User: The target is the N-terminal E2 ubiquitin-conjugating enzyme from Pancrustacea, and the binder is a 63-residue minibinder.
Target: MSSVGRSMSKLSPSERRLQKELMSLIREPPPGVVVDSDQGENLSLWTINMTGAEGTLYEGEHFTLQFKFSPKYPFDSPEVTFIGPNIPVHPHVYSNGHICLSILTDDWSPALSVQTVCLSIVSMLSSCKEKKRPPDNSFYVKTCNKNPKKTKWWYHDDTV
Starting binder: LPRGLRIFFHVLENFVSNATLRAVRRDNADLAESYPEFAEEIRAVIEKAEEILARRKREGRDQ

Predicted structure:
Amino acid sequence: MSSVGRSMSKLSPSERRLQKELMSLIREPPPGVVVDSDQGENLSLWTINMTGAEGTLYEGEHFTLQFKFSPKYPFDSPEVTFIGPNIPVHPHVYSNGHICLSILTDDWSPALSVQTVCLSIVSMLSSCKEKKRPPDNSFYVKTCNKNPKKTKWWYHDDTV
Amino acid sequence: LPRGLRIFFHVLENFVSNATLRAVRRDNADLAESYPEFAEEIRAVIEKAEEILARRKREGRDQ
Repeated sequence: MSSVGRSMSKLSPSERRLQKELMSLIREPPPGVVVDSDQGENLSLWTINMTGAEGTLYEGEHFTLQFKFSPKYPFDSPEVTFIGPNIPVHPHVYSNGHICLSILTDDWSPALSVQTVCLSIVSMLSSCKEKKRPPDNSFYVKTCNKNPKKTKWWYHDDTV
Repeated sequence: LPRGLRIFFHVLENFVSNATLRAVRRDNADLAESYPEFAEEIRAVIEKAEEILARRKREGRDQ
């Protein structure tokens, strides 16, 4: 769709929600959370840069998160993964970047947002006492590589 | 309240600065008006942030 055509059409309810959330995050980001400056017109795909909090095992480390949104957002949770070369070593983070966090699956609520997810991930990292992978990491990563959609369905089962 | 909100309230209490609590309050007020069917849950987030800020002020942790 051209720029002219886009300016003449209305955003979907999901896209309006996402645009408001994006503008809020750009205007006043939580500490250590920065939306990528190259965030373009694709509201369904966000890149967020996250810095490990001071005083934690991740102090000074830089991570990249990718958020993917279905057209049903916020009624569907975002698909959230770590991407790039710096995937944190954490008992709830697989080496392929998949995150076992219950609010991303069964405990998602439309009242949660990208901001609340980012704060929850920073909290998850900040509470870590020992850097290690989930015990089933090798099996999980092999399974996800073969069945990417099934990998999305398995996140919450591996957090406990 | 949904379990996901209760989980998030623990995050707000234990891992979030006063400056971030104020931002959460502001940003969620805008969302409540856009989603009246979830306004109660969204306002619960705002009220929790207010509660934490008020308690920290009484405890002398107001920043």
All structures and effects discussed here are computed by a structure prediction model that scores the interface, and no experiment has confirmed any of them. First variant: F to R at position 8, L to V at position 31 and F to L at position 38. Is that a neutral change as far as binding goes?

Advisor: In the starting design, F8 on helix 1 packs against the target's L112, T116 and L119. L31 on helix 2 lies against the target's R17, and F38, in a loop, against its F75 and P110. The prediction is no, it's strongly detrimental, so the starting design stays the best so far. The model settles on no reliable placement, so there are no new contacts to read. A charged R in a greasy spot may contribute, but three mutations came together and none can be singled out.

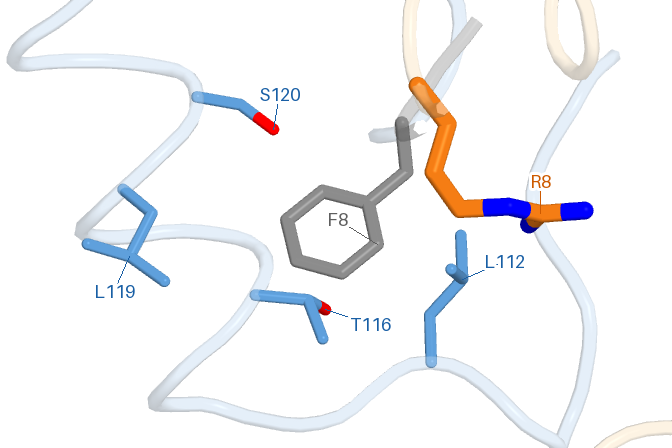
Close-up of F to R at position 8, laid onto the earlier design's pose, with the old side chain gray, the new one orange and the target's L112, T116, L119 and S120 blue. In every panel, a dashed line is a polar contact in that particular model; the text counts only contacts that most of the models share.

User: Would you be able to tell me whether F to A at position 8, on its own, damages the interface between this binder and the target?

Advisor: The residue being replaced is the same F8, resting on the target's L112, T116 and L119. Yes, predicted binding likely suffers, and badly; the mutation is dropped. Again the model gives no dependable pose. A is nonpolar but small, so it probably leaves much of that surface uncovered.

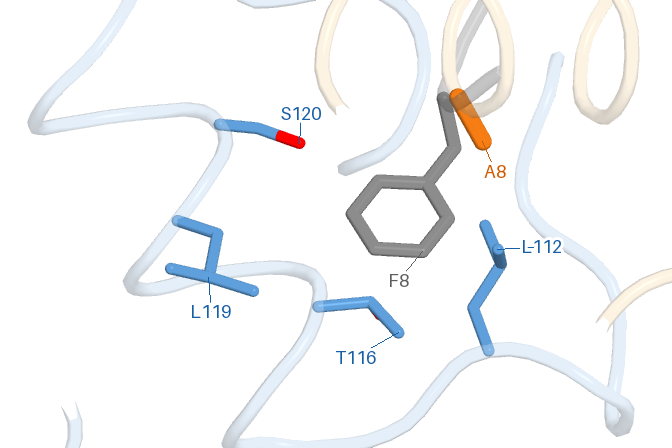
Close-up of F to A at position 8, laid onto the earlier design's pose, near the target's L112, T116, L119 and S120.

User: Does N to Q at position 28 leave binding unchanged?

Advisor: N28 sits on helix 2 and makes only slight contact with the target's A111 and Q115. No, predicted binding goes up, and this variant becomes the best design so far. Q28 now hydrogen-bonds to the backbone of the target's A111. Q carries the same amide as N on a longer side chain, which may be what lets it reach.

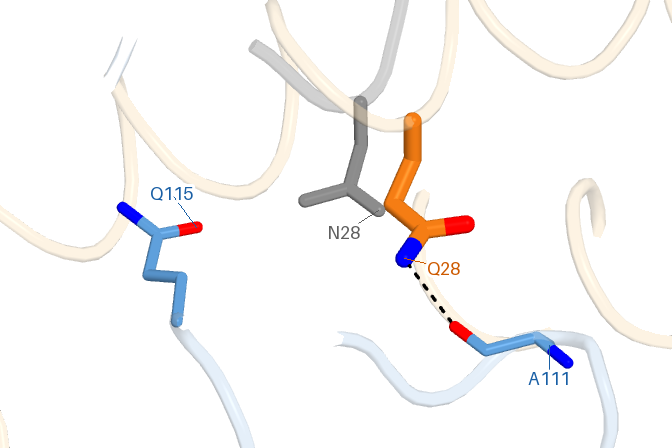
Close-up of N to Q at position 28, beside the target's A111 and Q115.

User: With Q28 in place, would it be possible for you to tell me how binding shifts, if at all, with L to D at position 5?

Advisor: L5, on helix 1, packs against the target's L112. Predicted binding shifts sharply downward, and L5 stays. No trustworthy pose comes out, so the new contacts are unknown. The likely problem is a negative charge placed where one nonpolar side chain had met another.

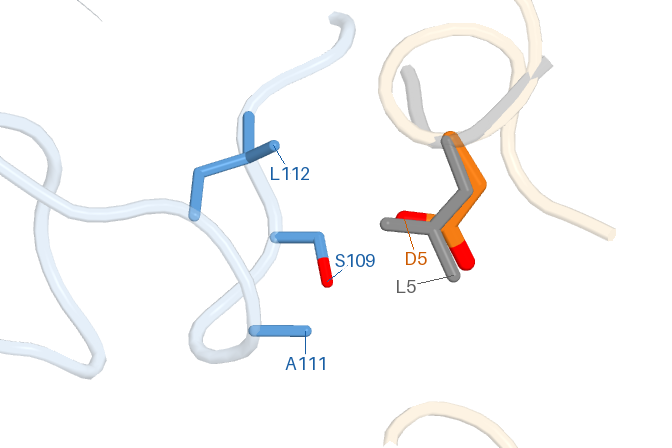
Close-up of L to D at position 5, near the target's S109, A111 and L112.

User: Is R to Y at position 3 a neutral change as far as binding goes?

Advisor: R3, near the start of helix 1, lies against the target's D107 and forms a salt bridge with it. No, it's predicted to be very detrimental, and R3 is kept. Y3 still touches D107, but the salt bridge is gone. Y has no positive charge to offer an acidic partner, which probably accounts for some of the loss.

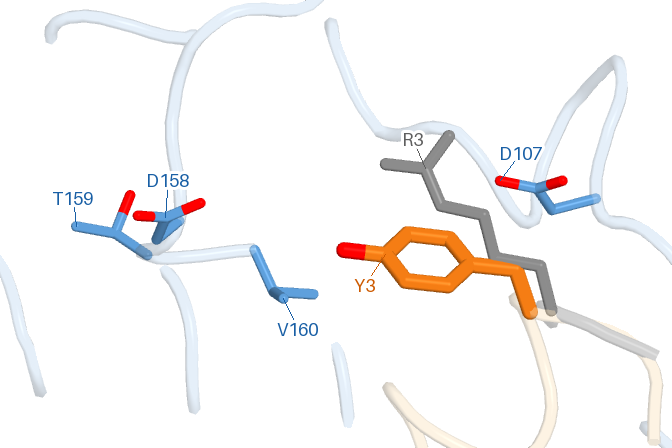
Close-up of R to Y at position 3, with the target's D107, D158, T159 and V160.

User: Would you be able to tell me whether F to Y at position 8, L to F at position 31 and F to L at position 38 together damage the interface?

Advisor: F8 covers the target's L112, T116 and L119; L31 touches its R17; F38 meets its F75, P110 and A111. Yes, predicted binding likely suffers heavily, and the best design so far is unchanged. Y8 loses L119, F31 adds E21 to R17, and L38 loses A111. Elsewhere, L5 lets go of L112, and V11 of S120 and S123, while the binder's Y35 gains P13. The broad loss of contact on helix 1 fits the result, though no single mutation can be blamed.

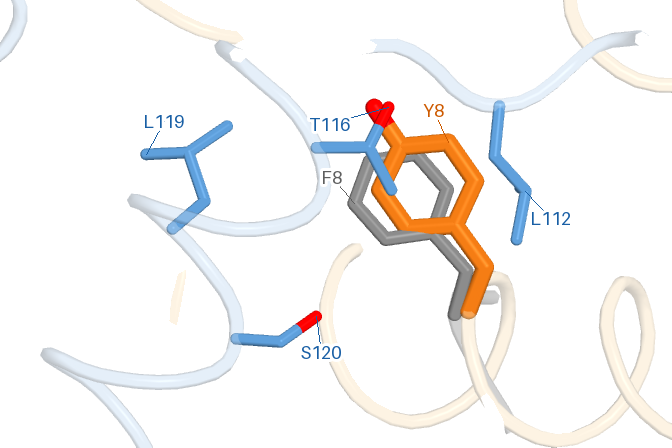
Close-up of F to Y at position 8, around the target's L112, T116, L119 and S120.

User: Does R to T at position 3 leave binding unchanged?

Advisor: It replaces the same R3, with its packing and salt bridge to the target's D107. No, predicted binding goes down, clearly but less severely than with Y, so R3 stays. T3 also keeps some contact with D107 without the salt bridge. Loss of the positive charge is again the likely reason, though the contacts don't show why Y fares worse than T.

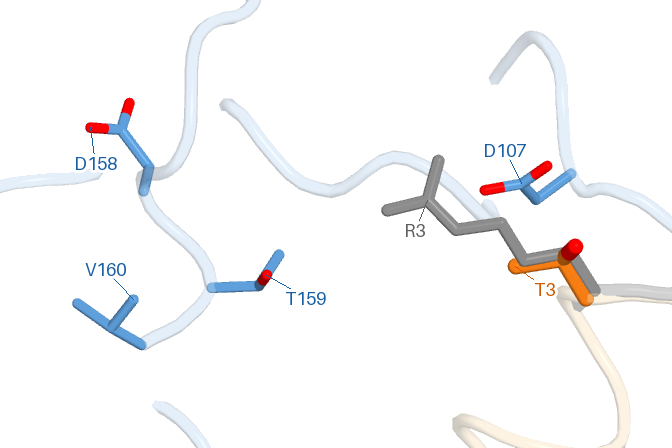
Close-up of R to T at position 3, with the target's D107, D158, T159 and V160.

User: Would it be possible for you to tell me how binding shifts, if at all, with the Y to E variant at position 35?

Advisor: Y35 lies in the loop after helix 2, against the target's R17 and P74. Predicted binding shifts upward by a large margin, and this becomes the best design so far. E35 gives up P74 but stays against R17. Nearby, the binder's D27 now packs on Q115 and S34 on K20, while Q28's hydrogen bond to A111 is no longer seen. A negative side chain beside a positive R is a plausible source of the gain.

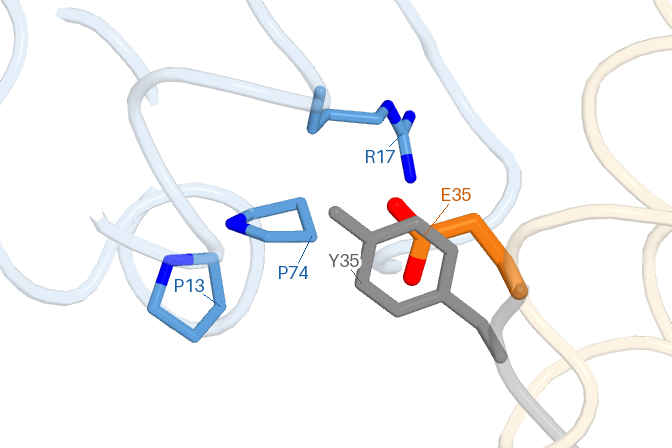
Close-up of Y to E at position 35, near the target's P13, R17 and P74.

User: Starting from the E35 design, is F to L at position 8 a neutral change as far as binding goes?

Advisor: F8 still packs on the target's L112, T116 and L119. Yes, it's predicted to be neutral, so the best design so far keeps F8. L8 holds L112 and T116 but not L119, and D27 gains a hydrogen bond to Q115. L is also bulky and nonpolar, which may be enough here without an aromatic ring.

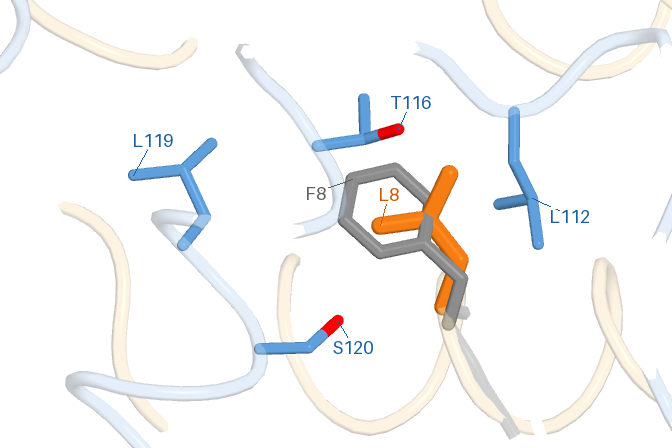
Close-up of F to L at position 8, beside the target's L112, T116, L119 and S120.

User: Would you be able to tell me whether A to R at position 19, D to L at position 27 and V to I at position 45 together damage the interface?

Advisor: D27, on helix 2, hydrogen-bonds to the target's S24 and packs on its Q115. A19 on helix 2 and V45 on helix 3 have no steady target contact. Yes, predicted binding likely suffers greatly, and none of the three is carried forward. The model offers no reliable pose. L27 can't replace D27's hydrogen bond, but the bundle doesn't show which mutation matters.

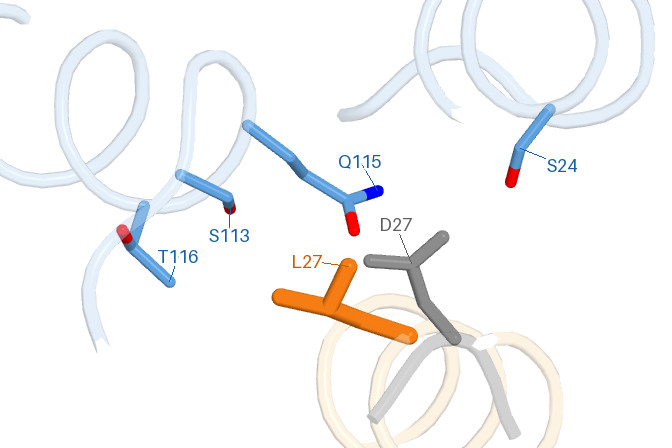
Close-up of D to L at position 27, near the target's S24, S113, Q115 and T116.

User: Does V to I at position 45 alone leave binding unchanged?

Advisor: V45 makes no lasting contact with the target. Yes, binding is predicted to be essentially unchanged, and V45 stays. The slightly larger I45 reaches A111. D27 gains a hydrogen bond to Q115 but also sits near E28, which shares its negative charge. Those small changes may simply offset one another.

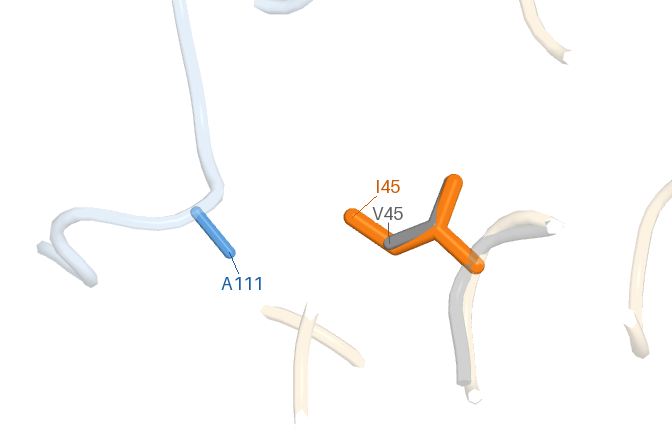
Close-up of V to I at position 45, beside the target's A111.

User: Would it be possible for you to tell me how binding shifts, if at all, with F to L at position 8, D to L at position 27 and V to I at position 45?

Advisor: F8 covers the target's L112, T116 and L119, D27 bonds to S24 and touches Q115, and V45 has no steady contact. Predicted binding shifts far downward, so the best design so far stands. No dependable pose emerges. Since L8 and I45 were each neutral alone, suspicion falls on L27 or on how the three combine, but L27 hasn't been tested alone.

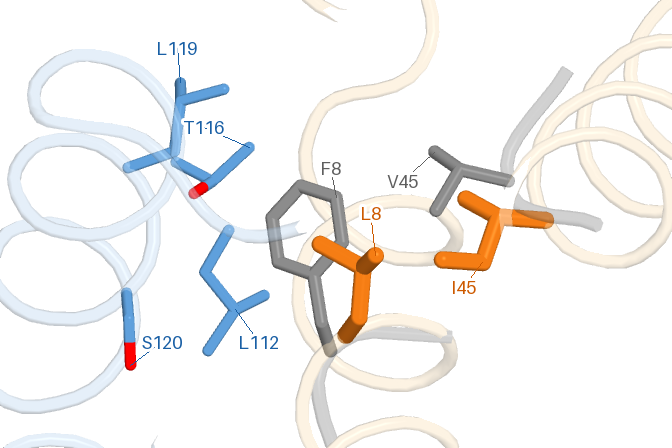
Close-up of F to L at position 8 and V to I at position 45, with the target's L112, T116, L119 and S120.

User: Is the combination of R to H at position 3, E to D at position 37 and F to L at position 38 a neutral change as far as binding goes?

Advisor: R3 packs on the target's D107, E37 on its F75, and F38 on its P74, F75 and P110. No, it's predicted to be severely detrimental, and all three are dropped. With no confident placement, the new contacts can't be read. H usually carries less positive charge than R, which may weaken the pairing with D107, but the shares can't be separated.

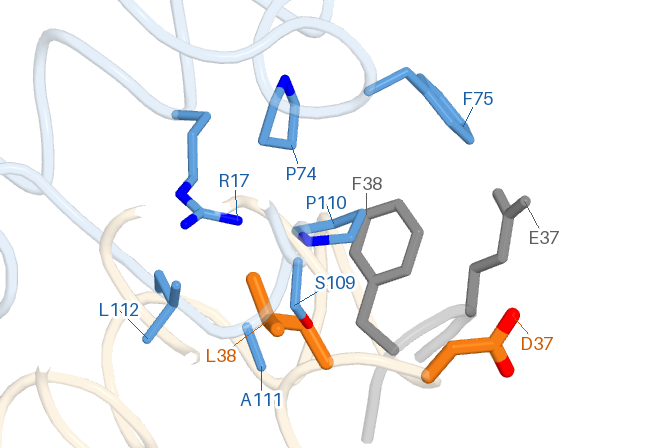
Close-up of E to D at position 37 and F to L at position 38, laid onto the earlier design's pose, around the target's R17, P74, F75, S109, P110, A111 and L112.

User: Would you be able to tell me whether L to F at position 5 damages the interface?

Advisor: L5 packs on the target's S109 and L112. Yes, predicted binding likely suffers a great deal, so L5 remains. F5 touches S109 and A111 instead, and both it and F8 lose L112. Gains elsewhere, including D27's hydrogen bond to Q115, don't make up for it. The larger ring probably doesn't fit where L did.

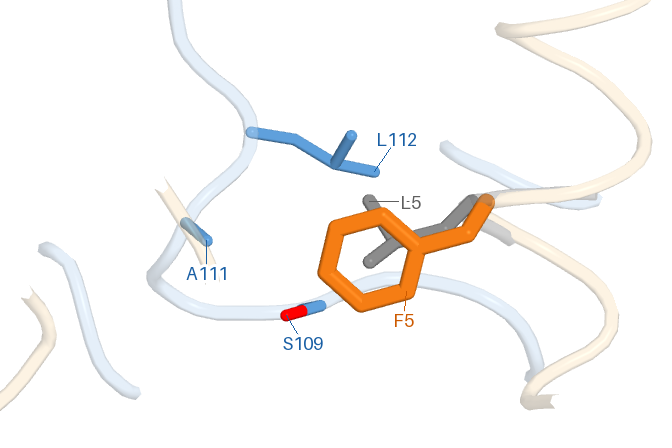
Close-up of L to F at position 5, near the target's S109, A111 and L112.

User: Does F to S at position 8 leave binding unchanged?

Advisor: F8 still rests on the target's L112, T116 and L119. No, predicted binding goes down by a large amount, and the mutation is dropped. S8 only grazes L112 and T116, and L5 loses L112. V16 picks up L119, and E41 and D27 gain hydrogen bonds to S109 and Q115, yet the loss remains. S is small and polar, a likely poor match for this nonpolar patch.

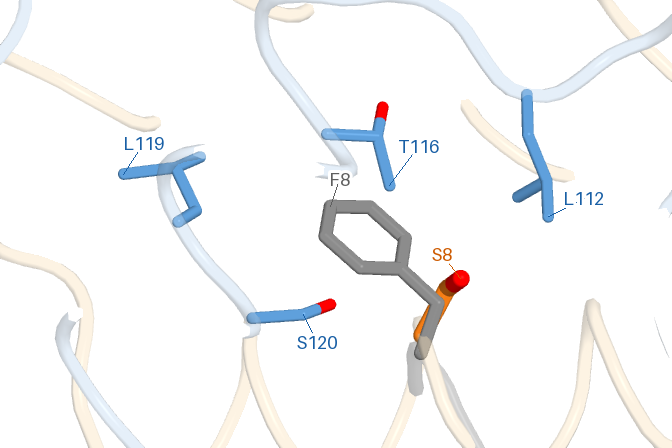
Close-up of F to S at position 8, with the target's L112, T116, L119 and S120.

User: Would it be possible for you to tell me how binding shifts, if at all, with F to L at position 8, D to L at position 27 and A to L at position 32?

Advisor: F8 covers the target's L112, T116 and L119; D27 bonds to S24 and packs on Q115; A32, on helix 2, has no steady contact. Predicted binding shifts upward, and this variant becomes the best design so far. L8 keeps L112 and T116, L27 packs on S24 and Q115, and L32 still has no lasting contact. F15 gains S126, V16 gains L119, and A23's backbone hydrogen-bonds to Q115. Those added contacts may explain the gain, but the credit can't be divided among the mutations.

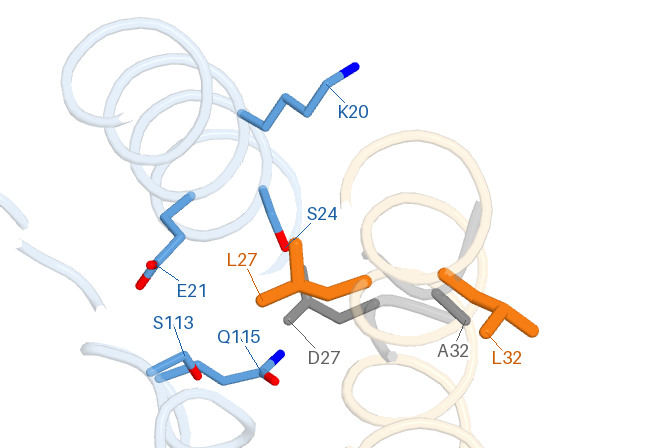
Close-up of D to L at position 27 and A to L at position 32, beside the target's K20, E21, S24, S113 and Q115.

User: On that new design, is A to L at position 23 a neutral change as far as binding goes?

Advisor: A23, on helix 2, packs on the target's E28, and its backbone hydrogen-bonds to Q115. No, it's predicted to be strongly detrimental, so A23 stays. The model finds no settled pose. L is much larger than A, and there may be no room for it so close to the target.

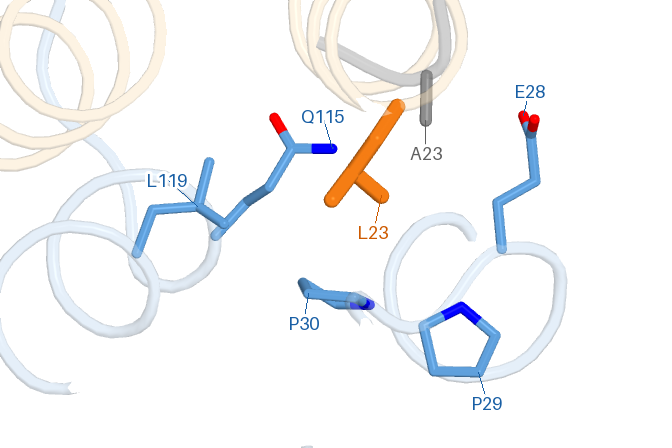
Close-up of A to L at position 23, laid onto the earlier design's pose, near the target's E28, P29, P30, Q115 and L119.

User: Would you be able to tell me whether F to H at position 15, L to F at position 27 and V to I at position 45 together damage the interface?

Advisor: F15, in the loop after helix 1, packs on the target's S123, S126 and S127. L27 touches S24 and Q115, and V45 just brushes A111. No, predicted binding likely holds, about level with the best design so far, which is kept. H15 keeps S123 and hydrogen-bonds to it, F27 moves onto K20, E21 and S24, and I45 packs on A111. A23's hydrogen bond to Q115 disappears. Gains and losses seem to balance.

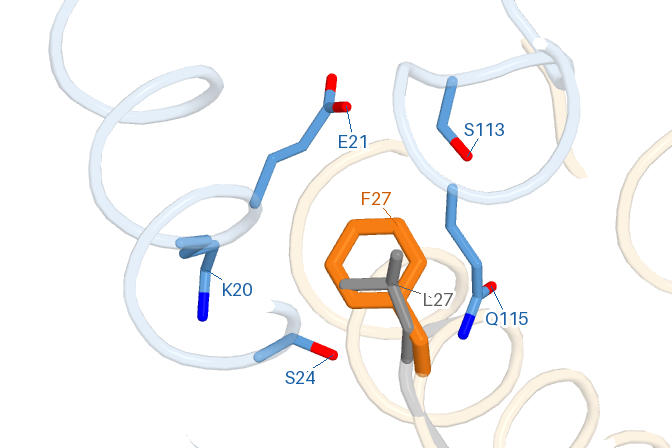
Close-up of L to F at position 27, with the target's K20, E21, S24, S113 and Q115.

User: Does the combination of V to S at position 24, R to H at position 26 and S to E at position 34 leave binding unchanged?

Advisor: All three sit on helix 2. V24 packs on the target's Q115, R26 forms a salt bridge with E28, and S34 lightly touches K20. No, predicted binding goes down steeply, and none is kept. There's no reliable pose to inspect. Weakening the positive charge opposite E28 may hurt, but the mutations weren't tested separately.

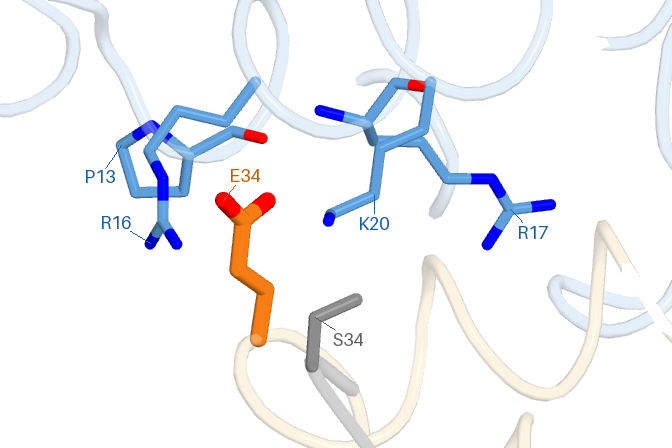
Close-up of S to E at position 34, laid onto the earlier design's pose, near the target's P13, R16, R17 and K20.

User: Which design is best overall?

Advisor: It's the one with L8, L27, Q28, L32 and E35, predicted to bind far better than the starting design.
Final binder: LPRGLRILFHVLENFVSNATLRAVRRLQADLLESEPEFAEEIRAVIEKAEEILARRKREGRDQ

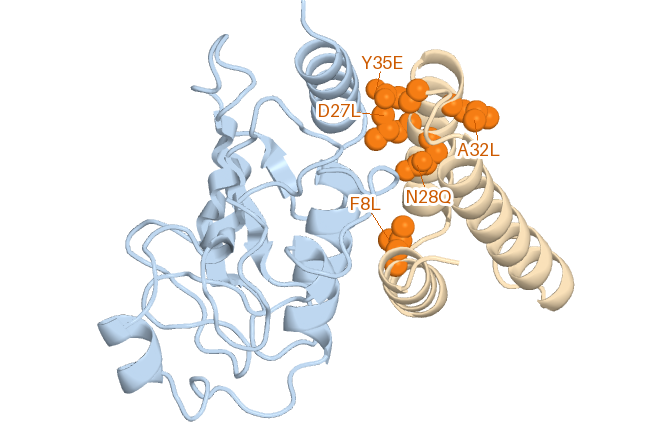
The whole final complex, with the target pale blue, the binder pale orange and the side chains that differ from the start shown as orange spheres.

User: So what does this target want from a binder?

Advisor: The predictions favor a nonpolar face on helix 1. Position 8 wants a bulky nonpolar side chain over the target's L112 and T116: F and L score alike, while A and S fail. Position 5 favors L, since both D and F cost a lot. Position 3 favors R, whose positive charge faces D107.

On helix 2, position 23 should stay small, and Q at position 28 can reach the backbone of A111, although that bond isn't seen in every design. R26 is worth keeping for its salt bridge with E28, with the caveat that it was only changed alongside others. L at position 27 works in the final design but appeared in two failed combinations, so its value seems to depend on its partners.

In the loop that follows, E at position 35 suits the target's R17. F38 covers P74, F75 and P110, and every variant that replaced it with L did badly, though never with that mutation alone. Position 45 tolerates V or I.

What to avoid, then, is charge or small side chains on the nonpolar patch, extra bulk at positions 5 and 23, and the loss of positive charge opposite D107.